Designing a nanobody against a Roadblock/LC7 domain-containing protein

Target, a bacterial Roadblock/LC7 domain-containing protein: MSSADKMAVLSQIDGFMGAACFTPTGEVLALYGGEKIDLKSIGVLANNVLLNAQKASLEMGAGRGQMVHVEGERSEILVRCLNEGTDPLKSQPGKAHVHLVLVLAKDSSIGMAKLRIGSVIADLADSFRV

Starting nanobody (numbered sequentially, not by an antibody scheme): QVQLVESGGGLVQPGGSLRLSCAASGFTFSLYTMGWFRQDPGKEREFVAALISSSGSTAYADSVKGRFTISRDNAKNTLYLQMNNPKPEDTAVYYCARRNPLTKGLGPEDYDYWGQGTQVTVSS

Computed backbone of the complex, before any changes:
């Protein structure tokens, strides 16, 4: 099952616009949907937001930052990390470290989106172990 | 802060050439589709050219095809419009713009950041 096939379940979310999977450094691993948006550009930006939030979460004492939800005026954006390594901010050889970006229309069902992004990123881990 | 600053406008004779520049700052320049628009007094902004970030492809208004060339230099964070063989009807204020990533349209409503504009006057 390809990375795109695993991501396809995200299209079942009402308001789905696109999804992108990235390395923590911003390299594109997979794209799904996003025919009407600059999905790569949005994904790189969302990835950077997550990285900054993860650093802040550790500084606040909240532990590993796992997900950010941007409630935009025009869009809902979710970006989630799966990091099997022991360093919360660095990749470990042989372990998955991927970020999954989900772009949704305004006023989409965020609860369903959080459930789907969590299951999908877990499925993607097998595809991206380094 | 996103900033776009046009330069290189001025007076040019028909059949000559002029190159406009747009210095970009405050964002990762290479990630964005960029465009040139122009505006005559009392009219709406008109699409001139776009450089598509994802493919590197270009789009042009029919009125400028074959005469104008859009390009970018990512190392300098600069967008260019090379205007060859300008005509009097090309006289306008030219604007550099950055497209909103939530669209793939090329109309002025699809761009969310704009420069202040540079005047180009093609003499008769």
């Amino acid at each position: 099952m390809s990375s795109a096939d695993k991501m396809a379940v995200l299209s079942q979310i009402d308001g789905f616009m696109g999804a992108a999977c990235f390395t923590p450094t911003g390299e594109v691993l997979a794209l799904y949907g996003g025919e009407k948006i600059d999905l790569k550009s949005i994904g790189v930006l969302a990835n950077n937001v997550l990285l900054n939030a993860q650093k802040a979460s550790l500084e606040m004492g909240a532990g590993r930052g796992q997900m950010v939800h941007v409630e935009g005026e025009r869009s809902e954006i979710l970006v989630r990390c799966l990091n099997e390594g022991t360093d919360p901010l660095k990749s470990q050889p042989g372990k998955a470290h991927v970020h999954l970006v989900l772009v949704l229309a305004k006023d989409s069902s965020i609860g369903m989106a959080k459930l789907r992004i969590g299951s999908v990123i877990a499925d993607l881990a097998d595809s991206f172990r380094v | 802060q996103v900033q776009l600053v046009e330069s290189g406008g001025g007076l040019v004779q028909p059949g000559g050439s002029l190159r406009l520049s747009c210095a970009a700052s405050g964002f990762t320049f290479s990630l964005y589709t960029m465009g040139w628009f122009r505006q005559d007094p009392g009219k709406e902004r008109e699409f001139v050219a776009a450089l598509i970030s994802s493919s590197g492809s270009t789009a042009y208004a029919d009125s400028v095809k074959g005469r104008f060339t859009i390009s970018r230099d990512n190392a300098k964070n600069t967008l260019y419009l090379q205007m060859n063989n300008p005509k009097p009807e090309d006289t306008a204020v030219y604007y550099c713009a950055r497209r909103n990533p939530l669209t793939k349209g090329l109309g002025p409503e699809d761009y969310d950041y704009w420069g202040q504009g540079t005047q180009v006057t093609v003499s008769s």

All structures and binding effects here are computed, and only experiments could confirm them.

1. Problem: Does swapping the binder's Arg99 to Lys make association with the target less stable? Solution: Yes, it is predicted to be far less stable. Arg99, in CDR3, forms a salt bridge with target Asp38, whereas the mutant cannot be placed reliably on the target. Lysine keeps the charge, so arginine's reach or its broad guanidinium group may matter.

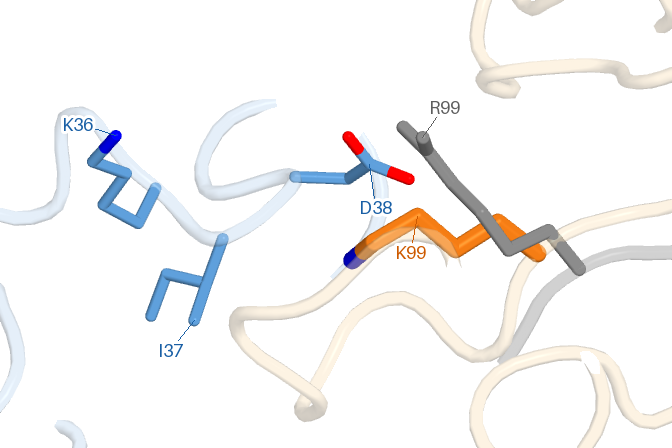
Arg99 to Lys, with the old side chain gray, the new one orange, and target Lys36, Ile37 and Asp38 blue. Dashes in these pictures mark polar contacts in a single prediction; the text follows the consensus of the predictions, so the two can differ.

2. Problem: Would Lys104 to Gln, in CDR3, hurt the binder's grip? Solution: Yes, it is expected to weaken binding. Lysine lies against target Glu35, Lys36 and Ile37, and glutamine loses Glu35, whose negative charge may favor lysine. New contacts elsewhere do not compensate: binder Tyr32 meets target Ser41, and binder Thr33 hydrogen-bonds to target Asp38.

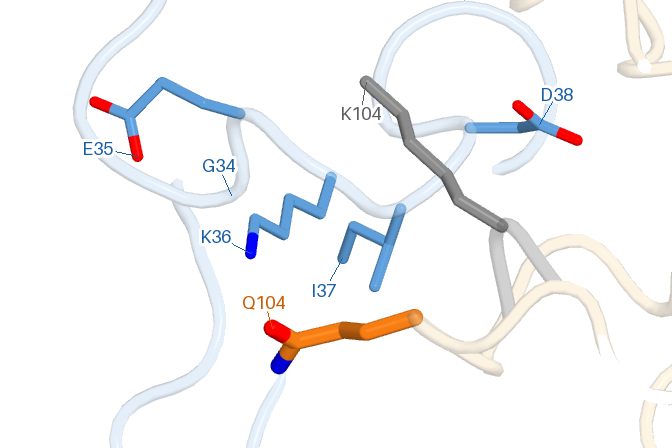
Lys104 to Gln, with target Glu35, Lys36 and Ile37.

3. Problem: What happens to affinity when Pro101 to Lys is introduced into CDR3? Solution: Predicted affinity falls sharply. Proline rests on target Ile42 and shares a backbone hydrogen bond with target Asp38. The mutant has no dependable bound structure, perhaps because a charge sits poorly beside nonpolar Ile42.

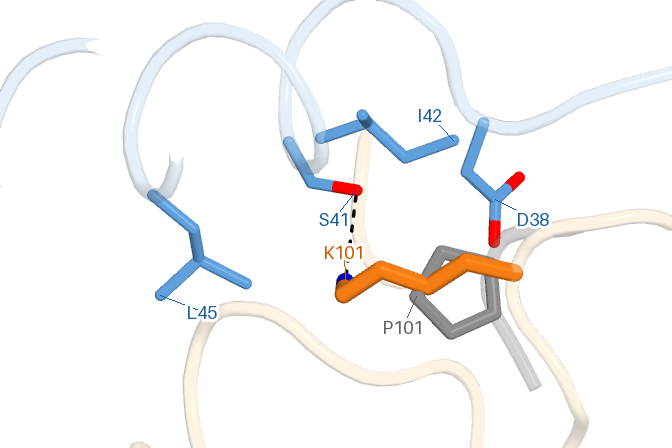
Pro101 to Lys, with target Asp38, Ser41, Ile42 and Leu45.

4. Problem: How does Thr33 to Arg, in CDR1, affect the bound state? Solution: The modelled bound state is greatly destabilised. Threonine only grazes target Asp38. Arginine could in principle pair with that acid, yet no convincing complex emerges, which suggests too little room for it.

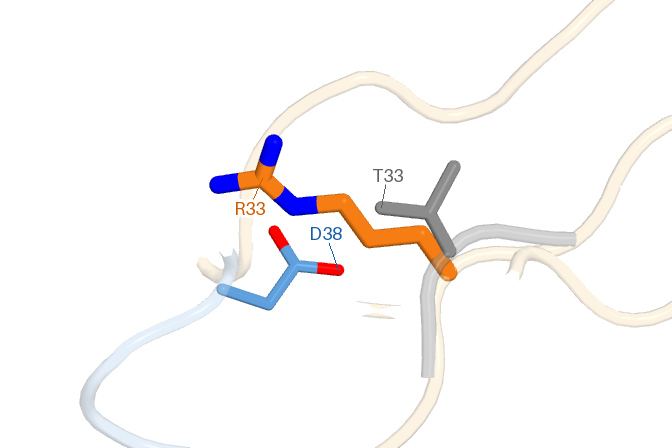
Thr33 to Arg, overlaid on the earlier design's pose, with target Asp38.

5. Problem: Assume the binder carries Pro101 to Leu. Is binding predicted to drop? Solution: No, it is predicted to rise, and this mutant replaces the starting design as the incumbent. Leucine keeps the backbone bond to target Asp38 and the contact with Ile42, and adds packing against Asp38 and Ser41. A larger nonpolar side chain seems to fill the space beside the target helix better.

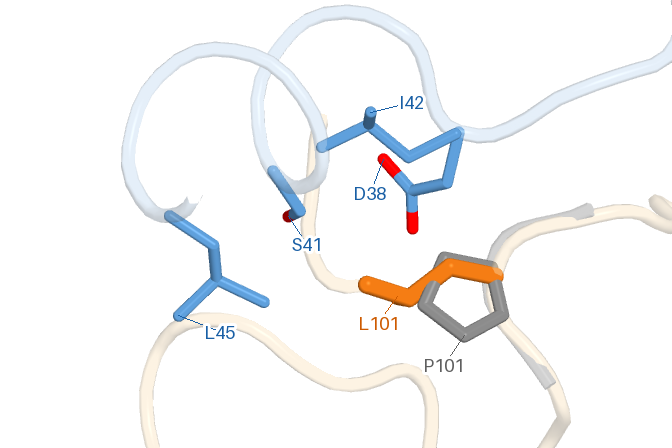
Pro101 to Leu, with target Asp38, Ser41, Ile42 and Leu45.

6. Problem: Does swapping the binder's Arg99 to Gly make association less stable? Solution: Yes, computed stability falls. In the incumbent, arginine only brushes target Asp38, and glycine makes no lasting contact. So faint a contact explains little, but arginine may also support the shape of CDR3, which glycine would loosen.

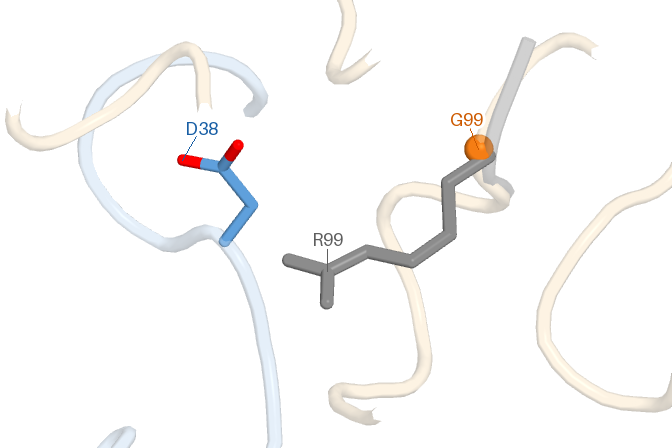
Arg99 to Gly, with target Asp38.

7. Problem: Would Leu31 to Thr, in CDR1, hurt the binder's grip? Solution: Yes, predicted binding is much weaker. Leucine lies along Ser41, Val44 and Leu45 of the target helix. Threonine retains the backbone hydrogen bond to Ser41 and the packing with Ser41 and Leu45, but loses Val44. It is probably too short and polar to cover this patch.

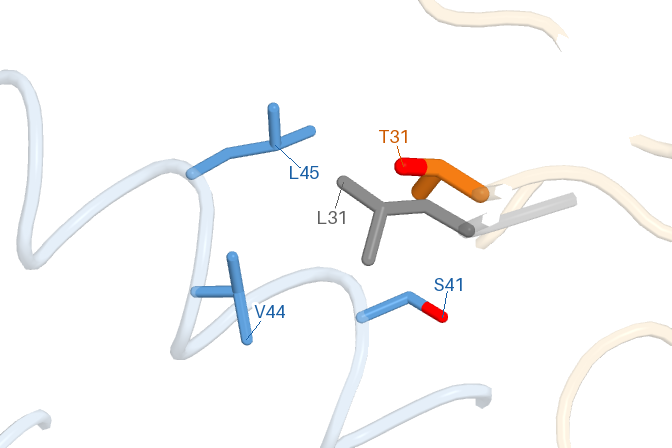
Leu31 to Thr, with target Ser41, Val44 and Leu45.

8. Problem: What happens to affinity when Asp112 to Ile is introduced into CDR3? Solution: Computed affinity falls. Aspartate has only marginal contact with target Arg74, and isoleucine has no persistent partner on the target. The swap may remove a longer-range attraction between opposite charges.

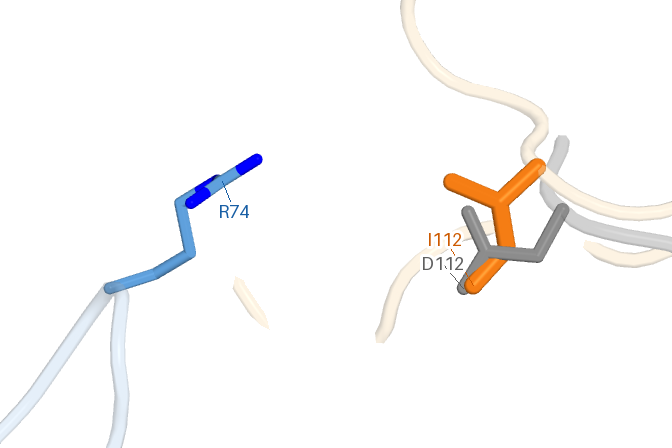
Asp112 to Ile, with target Arg74.

9. Problem: How would you characterise the impact of Tyr32 to Ala, in CDR1, on the bound state? Solution: It is predicted to be strongly destabilising. Tyrosine's light touch on target Leu45 disappears, and binder Leu31 stops packing against target Ser41. The ring may therefore work indirectly, holding its neighbour in position.

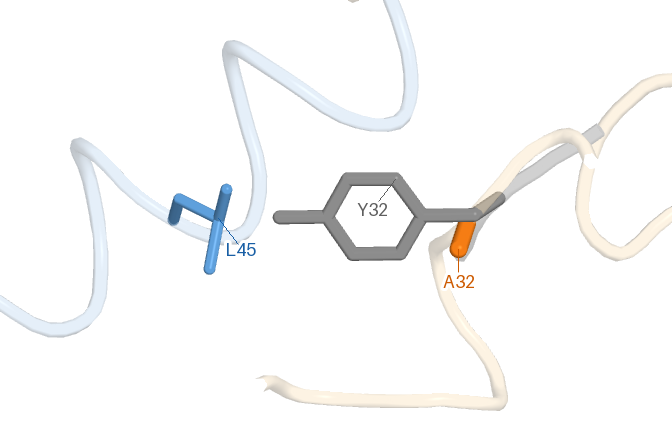
Tyr32 to Ala, with target Leu45.

10. Problem: Assume the binder carries Leu101 to Asn. Is binding predicted to drop? Solution: Yes, a drop is predicted. Asparagine preserves the backbone bond to target Asp38 and the packing with Asp38 and Ile42, but loses Ser41. Binder Leu102 gains contact with target Arg74 without making up the difference. Leucine's nonpolar surface appears to suit this spot better than an amide.

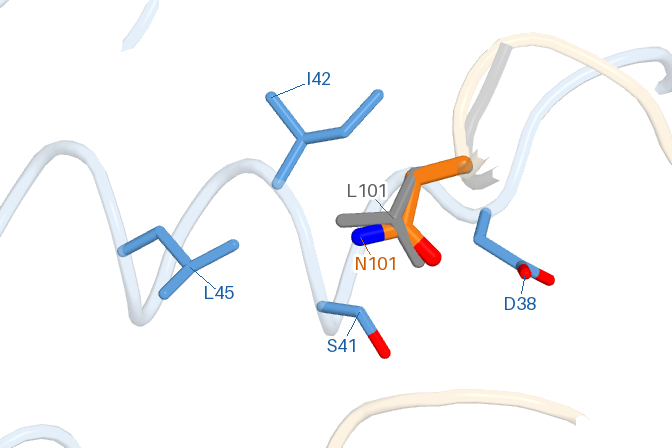
Leu101 to Asn, with target Asp38, Ser41, Ile42 and Leu45.

11. Problem: Does swapping the binder's Thr33 to His make association less stable? Solution: Yes, the modelled association is far less stable. Both residues merely skim target Asp38, so the contacts do not explain the loss. Taken with the arginine mutant, it suggests that this position tolerates bulk poorly.

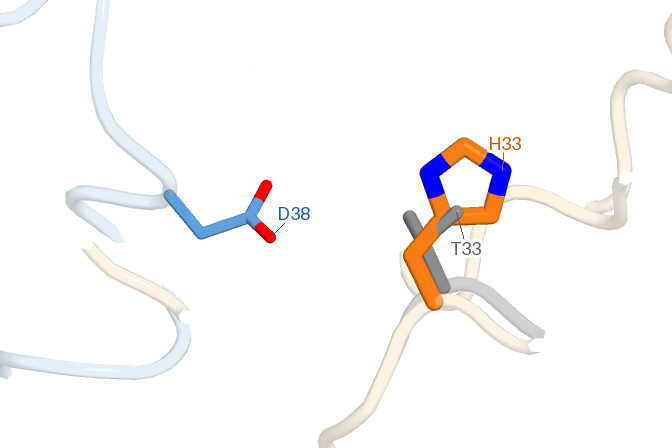
Thr33 to His, with target Asp38.

12. Problem: Would Thr103 to Trp, in CDR3, hurt the binder's grip? Solution: Yes, binding is expected to weaken greatly. Threonine lightly touches target Lys36 and Ile37. Tryptophan brushes only Lys36, and binder Leu102 loses its contact with target Ser75. The large ring may displace the loop without finding a surface of its own.

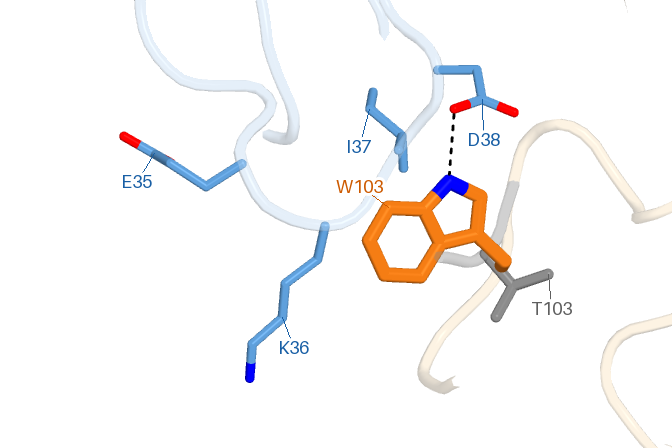
Thr103 to Trp, with target Glu35, Lys36, Ile37 and Asp38.

13. Problem: What happens to affinity when Leu102 to Tyr is introduced into CDR3? Solution: Predicted affinity rises, and this mutant, which retains Leu101, becomes the incumbent. Leu102 packs only against target Ser75. Tyrosine reaches target Met17, Ile37, Ile42, Arg74 and Ser75 and hydrogen-bonds to Ser75, although binder Leu101 loses target Ser41. An aromatic ring with a polar tip seems well matched to this partly nonpolar, partly polar surface.

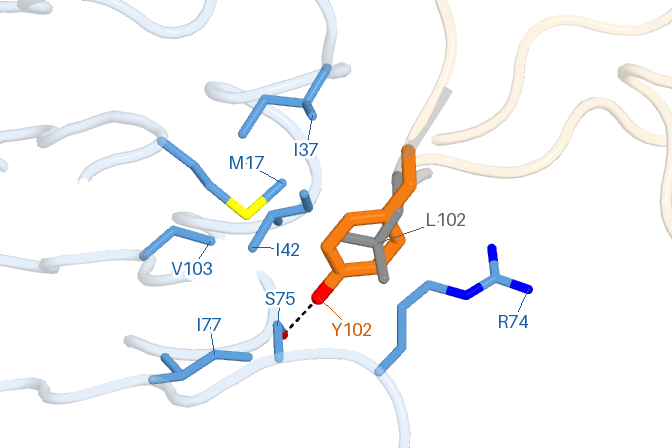
Leu102 to Tyr, with target Met17, Ile37, Ile42, Arg74 and Ser75.

14. Problem: How does Ser53 to Phe, in CDR2, affect the bound state? Solution: Its computed stability is about the same, so the incumbent stays. Serine's hydrogen bond to target Asp38 gives way to packing against target Lys40 and Ser41. Binder Arg99 regains its salt bridge with Asp38, while binder Leu31 loses its packing with Ser41. The gains and losses appear to cancel.

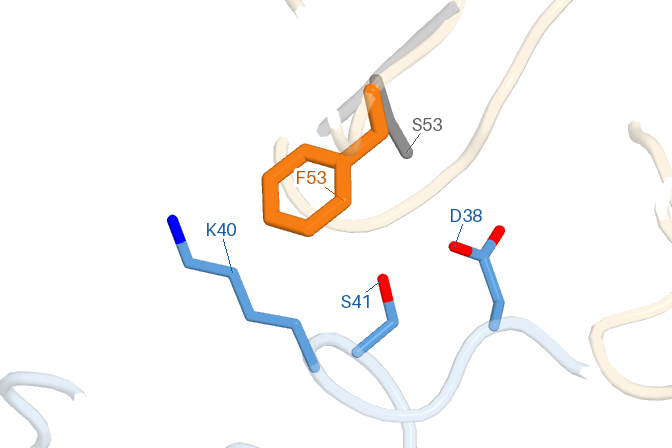
Ser53 to Phe, with target Asp38, Lys40 and Ser41.

15. Problem: Assume CDR3 carries Asn100 to Ser. Is binding predicted to drop? Solution: No, it is predicted to stay roughly level, and the swap is not kept. Asparagine hydrogen-bonds to target Arg74, which serine scarcely reaches, and binder Tyr102 also loses target Ile37. Neither contact seems essential here.

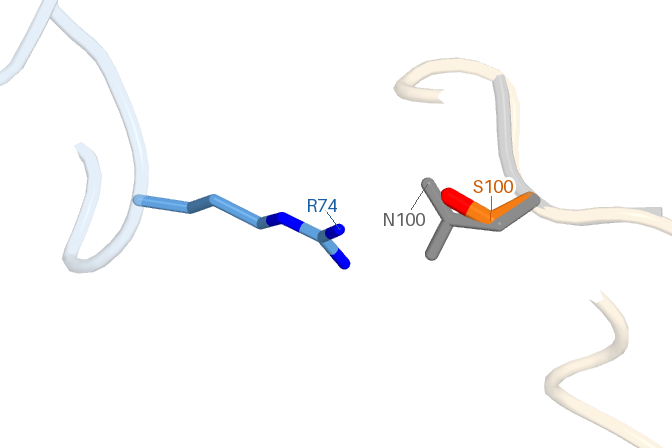
Asn100 to Ser, with target Arg74.

16. Problem: Does swapping the binder's Lys104 to Tyr make association less stable? Solution: Yes, a large loss of stability is predicted. In the incumbent, lysine lies against target Lys36 and Ile37, whereas tyrosine keeps only Lys36. Since glutamine also falls short, this target loop may prefer a long, flexible, positively charged partner.

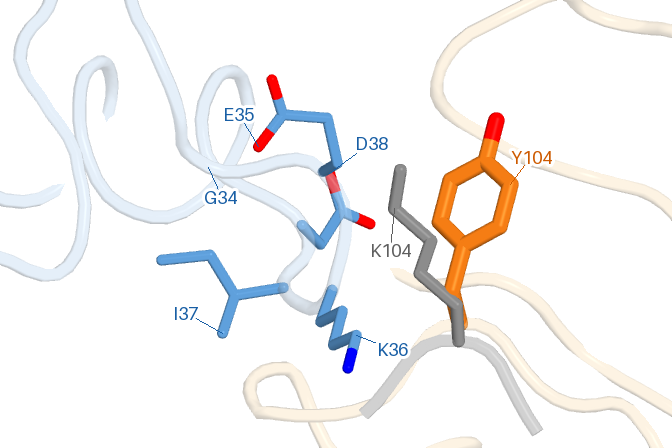
Lys104 to Tyr, with target Glu35, Lys36 and Ile37.

The best design carries Pro101 to Leu and Leu102 to Tyr, and is predicted to bind far better than the starting nanobody, with a confidently modelled interface.

Final sequence: QVQLVESGGGLVQPGGSLRLSCAASGFTFSLYTMGWFRQDPGKEREFVAALISSSGSTAYADSVKGRFTISRDNAKNTLYLQMNNPKPEDTAVYYCARRNLYTKGLGPEDYDYWGQGTQVTVSS

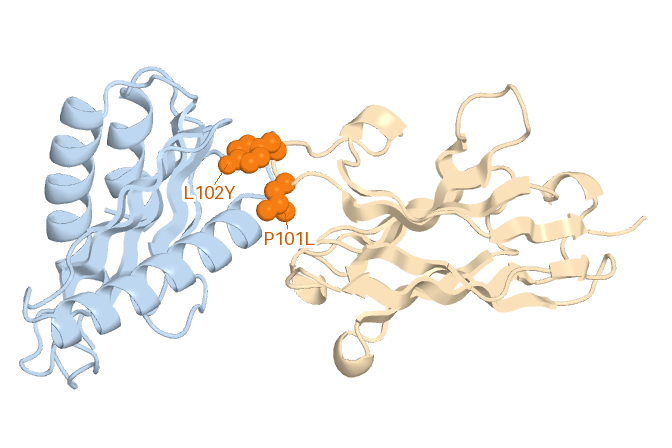
The final complex, with the target pale blue, the binder pale orange, and the changed side chains Leu101 and Tyr102 as orange spheres.

The predictions favor a binder that covers the target's helix around Ser41 to Leu45 and the loop leading into it. In CDR3, that means nonpolar leucine at 101, backbone-bonded to target Asp38, tyrosine at 102 to span target Ile42 and Ser75, and lysine at 104 along target Lys36 and Ile37. In CDR1, it means leucine at 31 to cover target Val44 and Leu45. Binder Tyr32, Arg99 and Asp112 are worth keeping despite little direct contact, while Ser53 and Asn100 each tolerate the one swap tried, even though it costs a hydrogen bond.

The predictions disfavor bulky residues at binder positions 33 and 103, charged or polar replacements for Leu101, a short polar residue at 31, and glutamine or tyrosine at 104.